User: The target is an Asgard group spermidine N(1)-acetyltransferase: MTDIFQTKSPFIGDRVRLRALEKSDLDDIMKHWNTYESRVGLGNVIPMSSMMEEDFIQSSNDRAKSGKGYNFAIETLESNEFIGTCGIDDIWQVNRSSTIGISIHNPENHNKGYGTDAMICLLKVGFQVLNFHRMELWVMEYNQQAIHVYEKIGFKKIGQKREAHFLQGKYHDIYVMDILAEEFKVLHG

The starting design is a 91-residue minibinder: GRRERELEKVVKRMKRITENAEYLGNRYKNDTDPDTIARMRRFFQAVLDNSRKLMEKPGLQGNRRLEEIYREQERLGREYVRYVREAERRQ

Modelled complex:
């Protein structure tokens, strides 16, 4: 009985915690949304309003209730700072497979280990809480730093979507990487 | 007013940081791996550094509620050091 209550939370890493999105996060989300990096990460150039973000939060709740997707705020442990979002999506229930993504919104928070820690937390949620077998991500071919981080975590490149991303007048490949539950267990345990 | 709202935000934030510190301290209190100990010492120092910055905001300096929370953060850091030193001695 007490062993269940003594297990370590998969939502709390060494640098960040994953928590539910709150309406109070809207200001931080909107603060960085107009940057070129944020607009590219959102997959469109259409301006976003605070009403559209409220709809996003409501949709996230609806999707979580139906098991179609999960979204989390990323918060630093040492300063309780909201730094971005991450989530699990494209859930195939029969195959126990999903896609994950992460966005650290403010560039000043990049390269501090927060993204790596958040990704490991997210993988623990997917494998240990949601019982997925396989989780995948997409990453631009030119983002070699991110690819290296994902490989260090244990992701393997399984292919690419050829010329699937248009940026600054040029088409780029999108790499597809994945990790299996047993591989994650061996590496992060 | 605005200052009272700012105080309550800082109190809430520092309490959340304190909860994080207590949780991580307990998680690693028996872990004698030198790299883990170094990371945890840096973490407790970062907790204090970030909290001090929040306490230095205009109108919040010397606030008794914030000082009490800060002292609890200091205590948690000392307690962590005490636990890992004892765990090392058991090896």
């Amino acid at each position: 009985m007490t062993d269940i209550f003594q297990t370590k939370s998969p939502f709390i890493g060494d640098r960040v915690r994953l928590r539910a999105l709150e309406k109070s996060d809207l200001d931080d989300i909107m603060k960085h949304w107009n940057t070129y990096e944020s607009r590219v990460g959102l997959g469109n150039v259409i301006p976003m309003s605070s009403m559209m973000e409220e709809d996003f939060i409501q949709s996230s709740n609806d999707r979580a209730k139906s098991g179609k997707g999960y979204n989390f705020a990323i918060e630093t442990l040492e300063s309780n700072e909201f730094i971005g979002t991450c989530g699990i999506d494209d859930i195939w229930q029969v195959n126990r497979s999903s896609t994950i993504g992460i966005s650290i919104h403010n560039p000043e928070n990049h390269n501090k280990g927060y993204g790596t820690d958040a990704m490991i937390c997210l993988l623990k949620v997917g494998f240990q809480v949601l019982n997925f077998h396989r989780m995948e991500l997409w990453v631009m071919e030119y983002n070699q730093q991110a690819i290296h981080v994902y490989e260090k975590i244990g992701f393997k490149k399984i292919g690419q979507k050829r010329e699937a991303h248009f940026l600054q007048g040029k088409y780029h490949d999108i790499y597809v990487m994945d990790i299996l539950a047993e591989e994650f267990k061996v590496l992060h345990g | 007013g605005r200052r009272e709202r700012e105080l309550e935000k800082v109190v809430k934030r520092m309490k959340r940081i304190t909860e994080n510190a207590e949780y991580l301290g307990n998680r690693y209190k028996n872990d004698t791996d030198p790299d883990t100990i170094a990371r945890m010492r840096r973490f407790f120092q970062a907790v204090l550094d970030n909290s001090r910055k929040l306490m230095e905001k205009p109108g919040l300096q010397g606030n008794r509620r914030l000082e009490e929370i800060y002292r609890e953060q200091e205590r948690l850091g000392r307690e962590y050091v005490r636990y890992v030193r004892e765990a090392e001695r058991r090896q």

How does it sit on the target?

Advisor: Every structure and binding effect described here is predicted, and none is measured. The binder's first two helices meet the target's L77–N80 loop. Binder I17, L24, F43, A46 and V47 lie against it, while R13, N20 and N50 hydrogen-bond to its backbone. Nearby, binder R27, Y28 and R39 engage target D14.

User: What does V47->A do?

Advisor: Predicted affinity is higher. In helix 2, binder V47 rests against target E78, whereas alanine only grazes it. The smaller side chain may give the glutamate room to settle. This variant becomes the incumbent, the best design so far and the base for further edits.

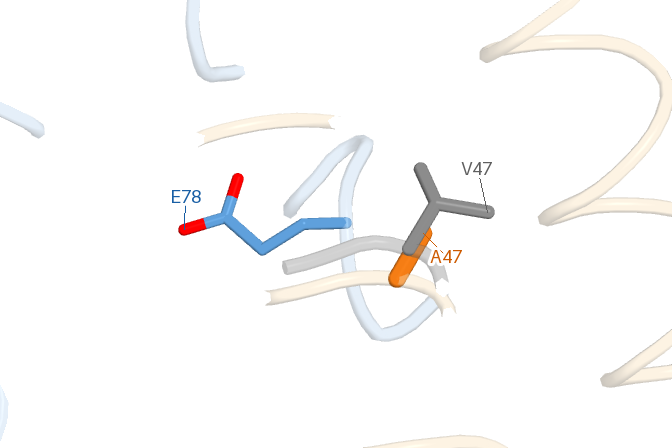
V47->A beside target E78, with the old side chain gray, the new one orange and the target's residue blue. Only one of the repeated predictions is pictured each time, with dashes for its possible hydrogen bonds; a bond that most other predictions lack is treated as absent in the text.

User: And K12->Q, R16->Y and A46->R together?

Advisor: Computed binding goes down sharply, and the incumbent stays. Binder R16 had touched target N80, A46 had touched target E78, and K12 had no lasting partner. The variant cannot be placed reliably on the target, and this comparison cannot apportion the blame.

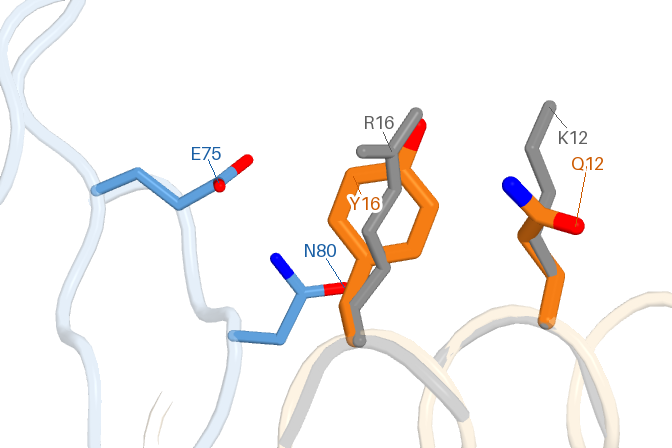
R16->Y and K12->Q laid onto the incumbent's pose, with target E75 and N80.

User: What about E88->L?

Advisor: It scores about level with the incumbent and is not kept. Binder position 88, in helix 3, makes no steady target contact with either side chain.

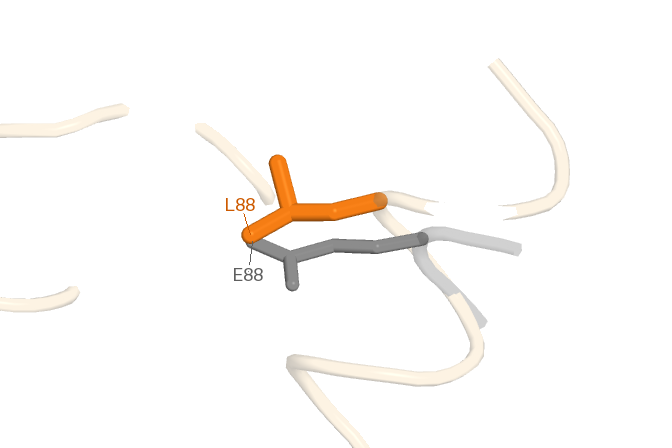
E88->L, with no target residue near enough to draw.

User: How does Y23->V fare?

Advisor: This variant is expected to be a stronger binder and becomes the incumbent. In helix 1, the tyrosine lay against target I12; valine keeps that contact and adds target T2 and Q6. Binder E22 gains a hydrogen bond to target T2, and binder R27 leaves the like-charged target K8 and bonds to the backbone of target T7. Removing the bulky ring plausibly lets the target's N-terminal stretch come closer.

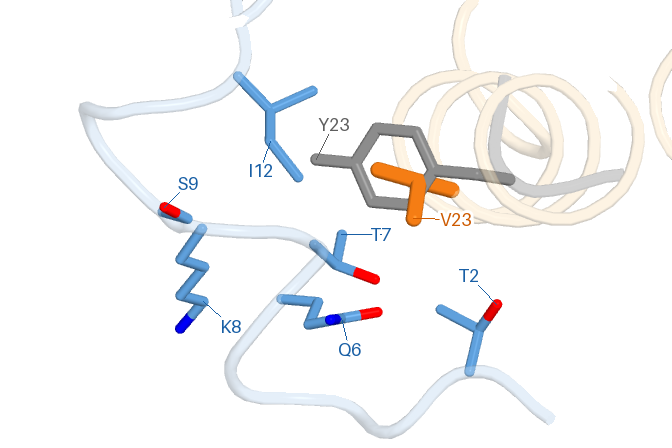
Y23->V with target T2, Q6, T7, K8, S9 and I12.

User: And G1->S?

Advisor: Predicted affinity is essentially unchanged, so glycine stays. Neither residue at the binder's N-terminus engages the target consistently.

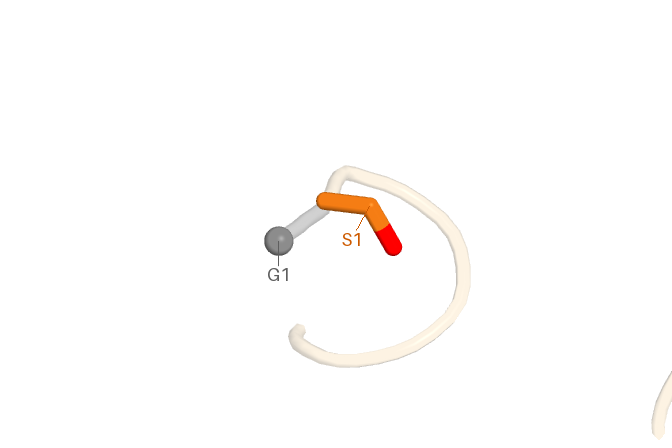
G1->S, with no target residue within drawing range.

User: What happens with R16->Y alone?

Advisor: It scores far below the incumbent and is dropped. Binder R16, in helix 1, lies against target N80 and R17, despite sharing the latter's charge. With tyrosine, no dependable pose emerges, perhaps because a rigid ring cannot fit where flexible arginine does. This edit could by itself account for the earlier triple variant's fall.

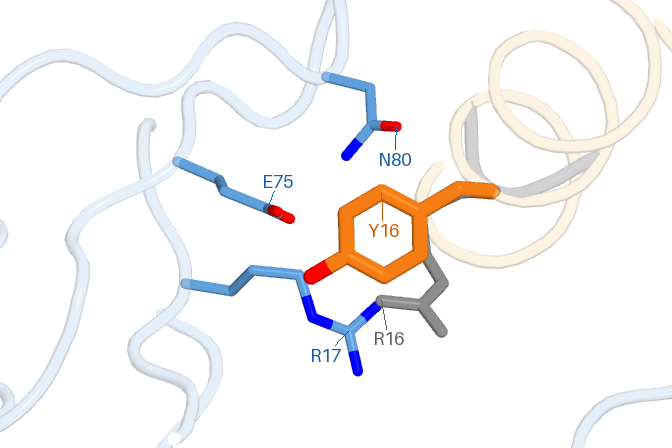
R16->Y laid onto the incumbent's pose, with target R17, E75 and N80.

User: What does E88->L do on the current incumbent?

Advisor: Computed binding again holds steady. The position still has no regular partner on the target, and the binder keeps E88.

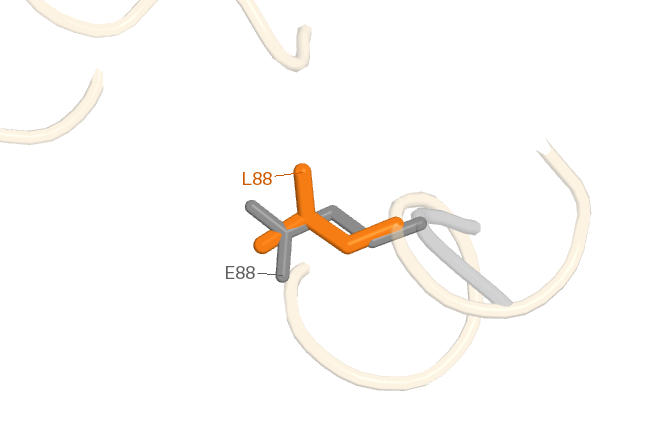
E88->L, with no target residue close enough to show.

User: What about F43->K?

Advisor: Predicted affinity is much lower, so F43 stays. This helix 2 ring leans on target L77 and E78, and the lysine variant has no trustworthy placement. A positive charge might seem to suit the glutamate, but the broad nonpolar face probably matters more.

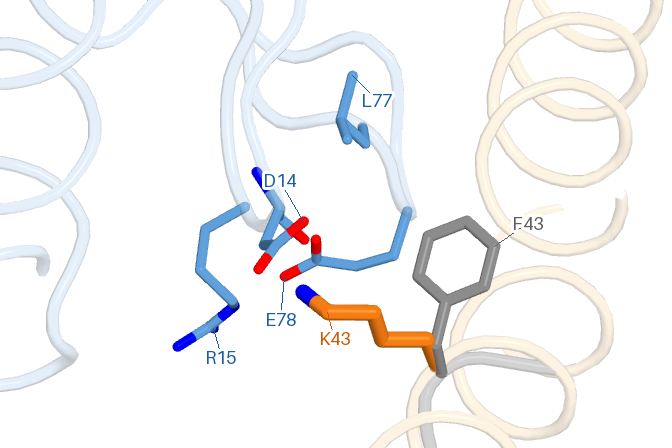
F43->K laid onto the incumbent's pose, with target D14, R15, L77 and E78.

User: And N20->M?

Advisor: The variant is expected to be a far weaker binder and is set aside. From helix 1, binder N20 hydrogen-bonds to target R17 and the backbone of target L77. Methionine cannot replace the amide's donor and acceptor, which likely explains why the pose becomes uncertain.

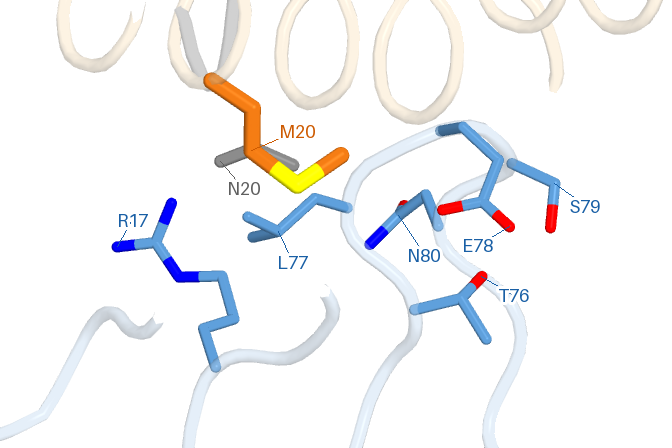
N20->M laid onto the incumbent's pose, with target R17 and T76 through N80.

User: How does F43->M compare?

Advisor: Computed binding goes down steeply, leaving the incumbent in place. Where phenylalanine covered target L77 and E78, methionine yields no reliable arrangement. Hydrophobicity alone appears insufficient, so the ring's shape and rigidity may count.

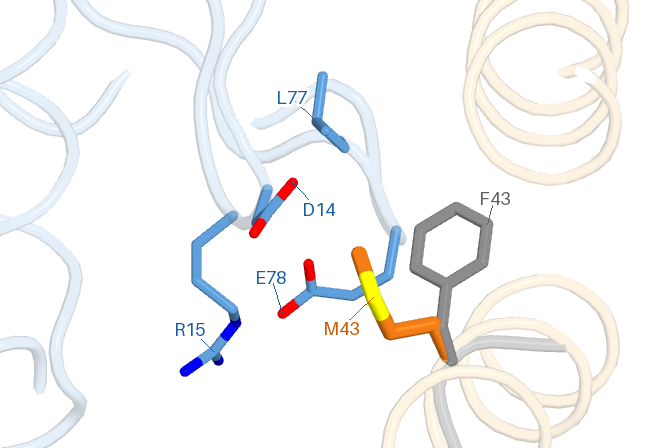
F43->M laid onto the incumbent's pose, with target D14, R15, L77 and E78.

User: What comes of I17->M, A46->D and A47->V?

Advisor: Together they score about the same as the incumbent, and none is carried forward. Binder M17 keeps target E78 and S79 but loses N80. Binder D46 and the restored V47 both meet target E78, while binder E22 and V23 let go of target T2. The edits could each be neutral or could offset one another.

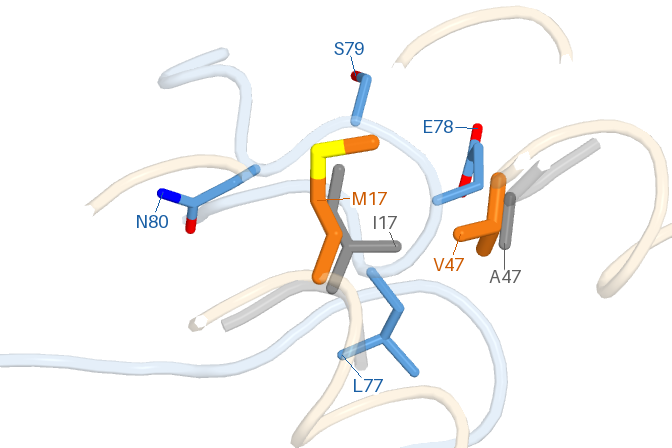
I17->M and A47->V with target L77, E78, S79 and N80.

User: And G1->S, K12->R and A46->D?

Advisor: Computed binding goes up, and all three enter the incumbent. Binder positions 1 and 12 have no steady target contact before or after. Binder D46 rests on target E78 as alanine did, and binder V23 loses target T2. These contacts don't explain the gain, especially with one acid beside another, and no single edit can be credited.

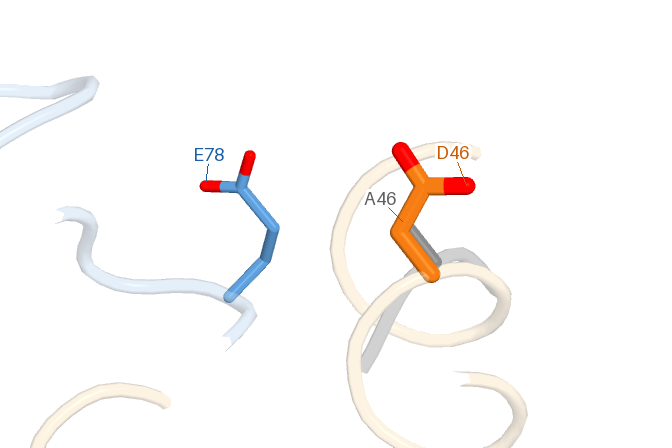
A46->D beside target E78.

User: What does L54->E do?

Advisor: Predicted affinity is far lower, so leucine is retained. Neither side chain at this helix 2 position holds a target contact, although binder I17 loses target N80. The effect may be indirect, with a charge disturbing the packing among the binder's own helices.

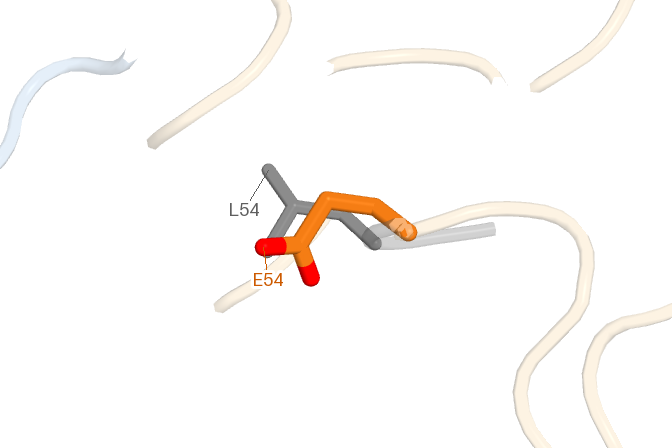
L54->E, with no target residue near enough to draw.

User: How about E19->S, N26->L and N50->Y?

Advisor: This variant scores well below the incumbent, which stands. Binder S19 lacks the glutamate's salt bridge to target R17, and L26 settles on target T2, which asparagine only brushed. Binder Y50 still touches target S79 but forfeits the hydrogen bond to the backbone of target E78. Other contacts rearrange, including a salt bridge gained between binder R39 and target D14. The lost polar anchors are plausible causes, though the edits are not separated.

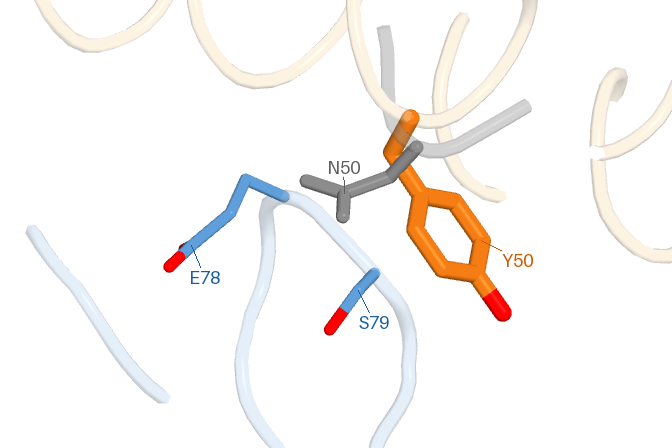
N50->Y with target E78 and S79.

User: And N26->L, F43->V and D46->H?

Advisor: The result is expected to be a much weaker binder and is not adopted. Binder L26 has no steady contact, V43 keeps target E78 but loses L77, and position 46 moves from target E78 to S79. The whole pose shifts, and binder R13 loses its hydrogen bond to the backbone of target S79. Removing the ring is a likely contributor, given the single edits at 43, but the other edits may matter too.

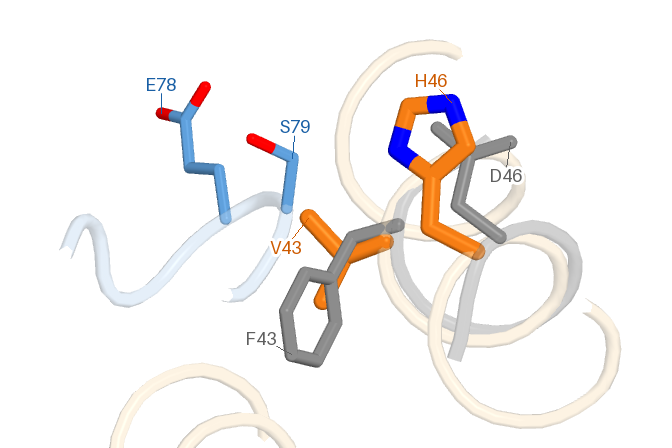
F43->V and D46->H with target E78 and S79, the old binder laid onto the new pose.

User: What does F43->M do on this incumbent?

Advisor: Predicted affinity is again much lower, and F43 remains. Methionine loses target L77 and only skims E78, while binder R13 stops resting against target N80. Binder R39 gains a salt bridge to target D14, which apparently cannot make up for the missing ring.

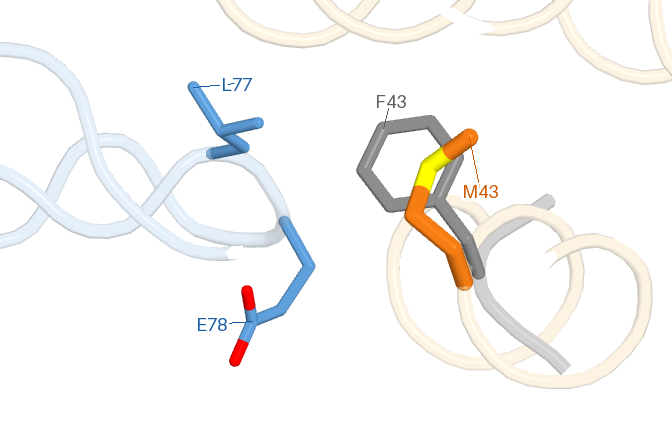
F43->M with target L77 and E78.

User: Which design ranks best overall?

Advisor: The incumbent carrying G1->S, K12->R, Y23->V, A46->D and V47->A scores far above the start, and its interface is predicted with confidence.

Its sequence is: SRRERELEKVVRRMKRITENAEVLGNRYKNDTDPDTIARMRRFFQDALDNSRKLMEKPGLQGNRRLEEIYREQERLGREYVRYVREAERRQ

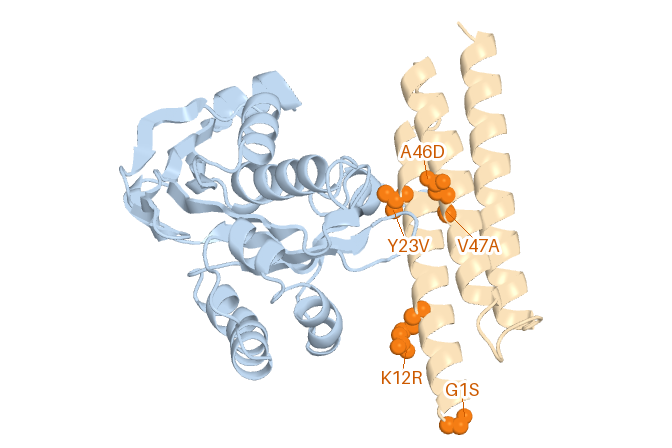
The final complex, with the target pale blue, the binder pale orange and side chains that differ from the start as orange spheres.

User: What does this target want from a binder?

Advisor: The predictions favor a close fit around the target's L77–N80 loop. The clearest preferences on the binder are a phenylalanine ring at 43 against target L77 and E78, a small hydrogen-bonding amide at 20, and arginine over tyrosine at 16, where it finally pairs with target E75.

Other modelled contacts are not tested singly. Binder R13 and N50 bond to the loop's backbone, I17 and L24 supply nonpolar packing, E19 pairs with target R17, and binder R27 and Y28 hold target D14.

Smaller side chains are favored at binder positions 23 and 47, valine and alanine respectively, and aspartate is accommodated at 46. The predictions argue against lysine or methionine at 43, methionine at 20, and glutamate in place of L54, even though that leucine makes no steady contact with the target.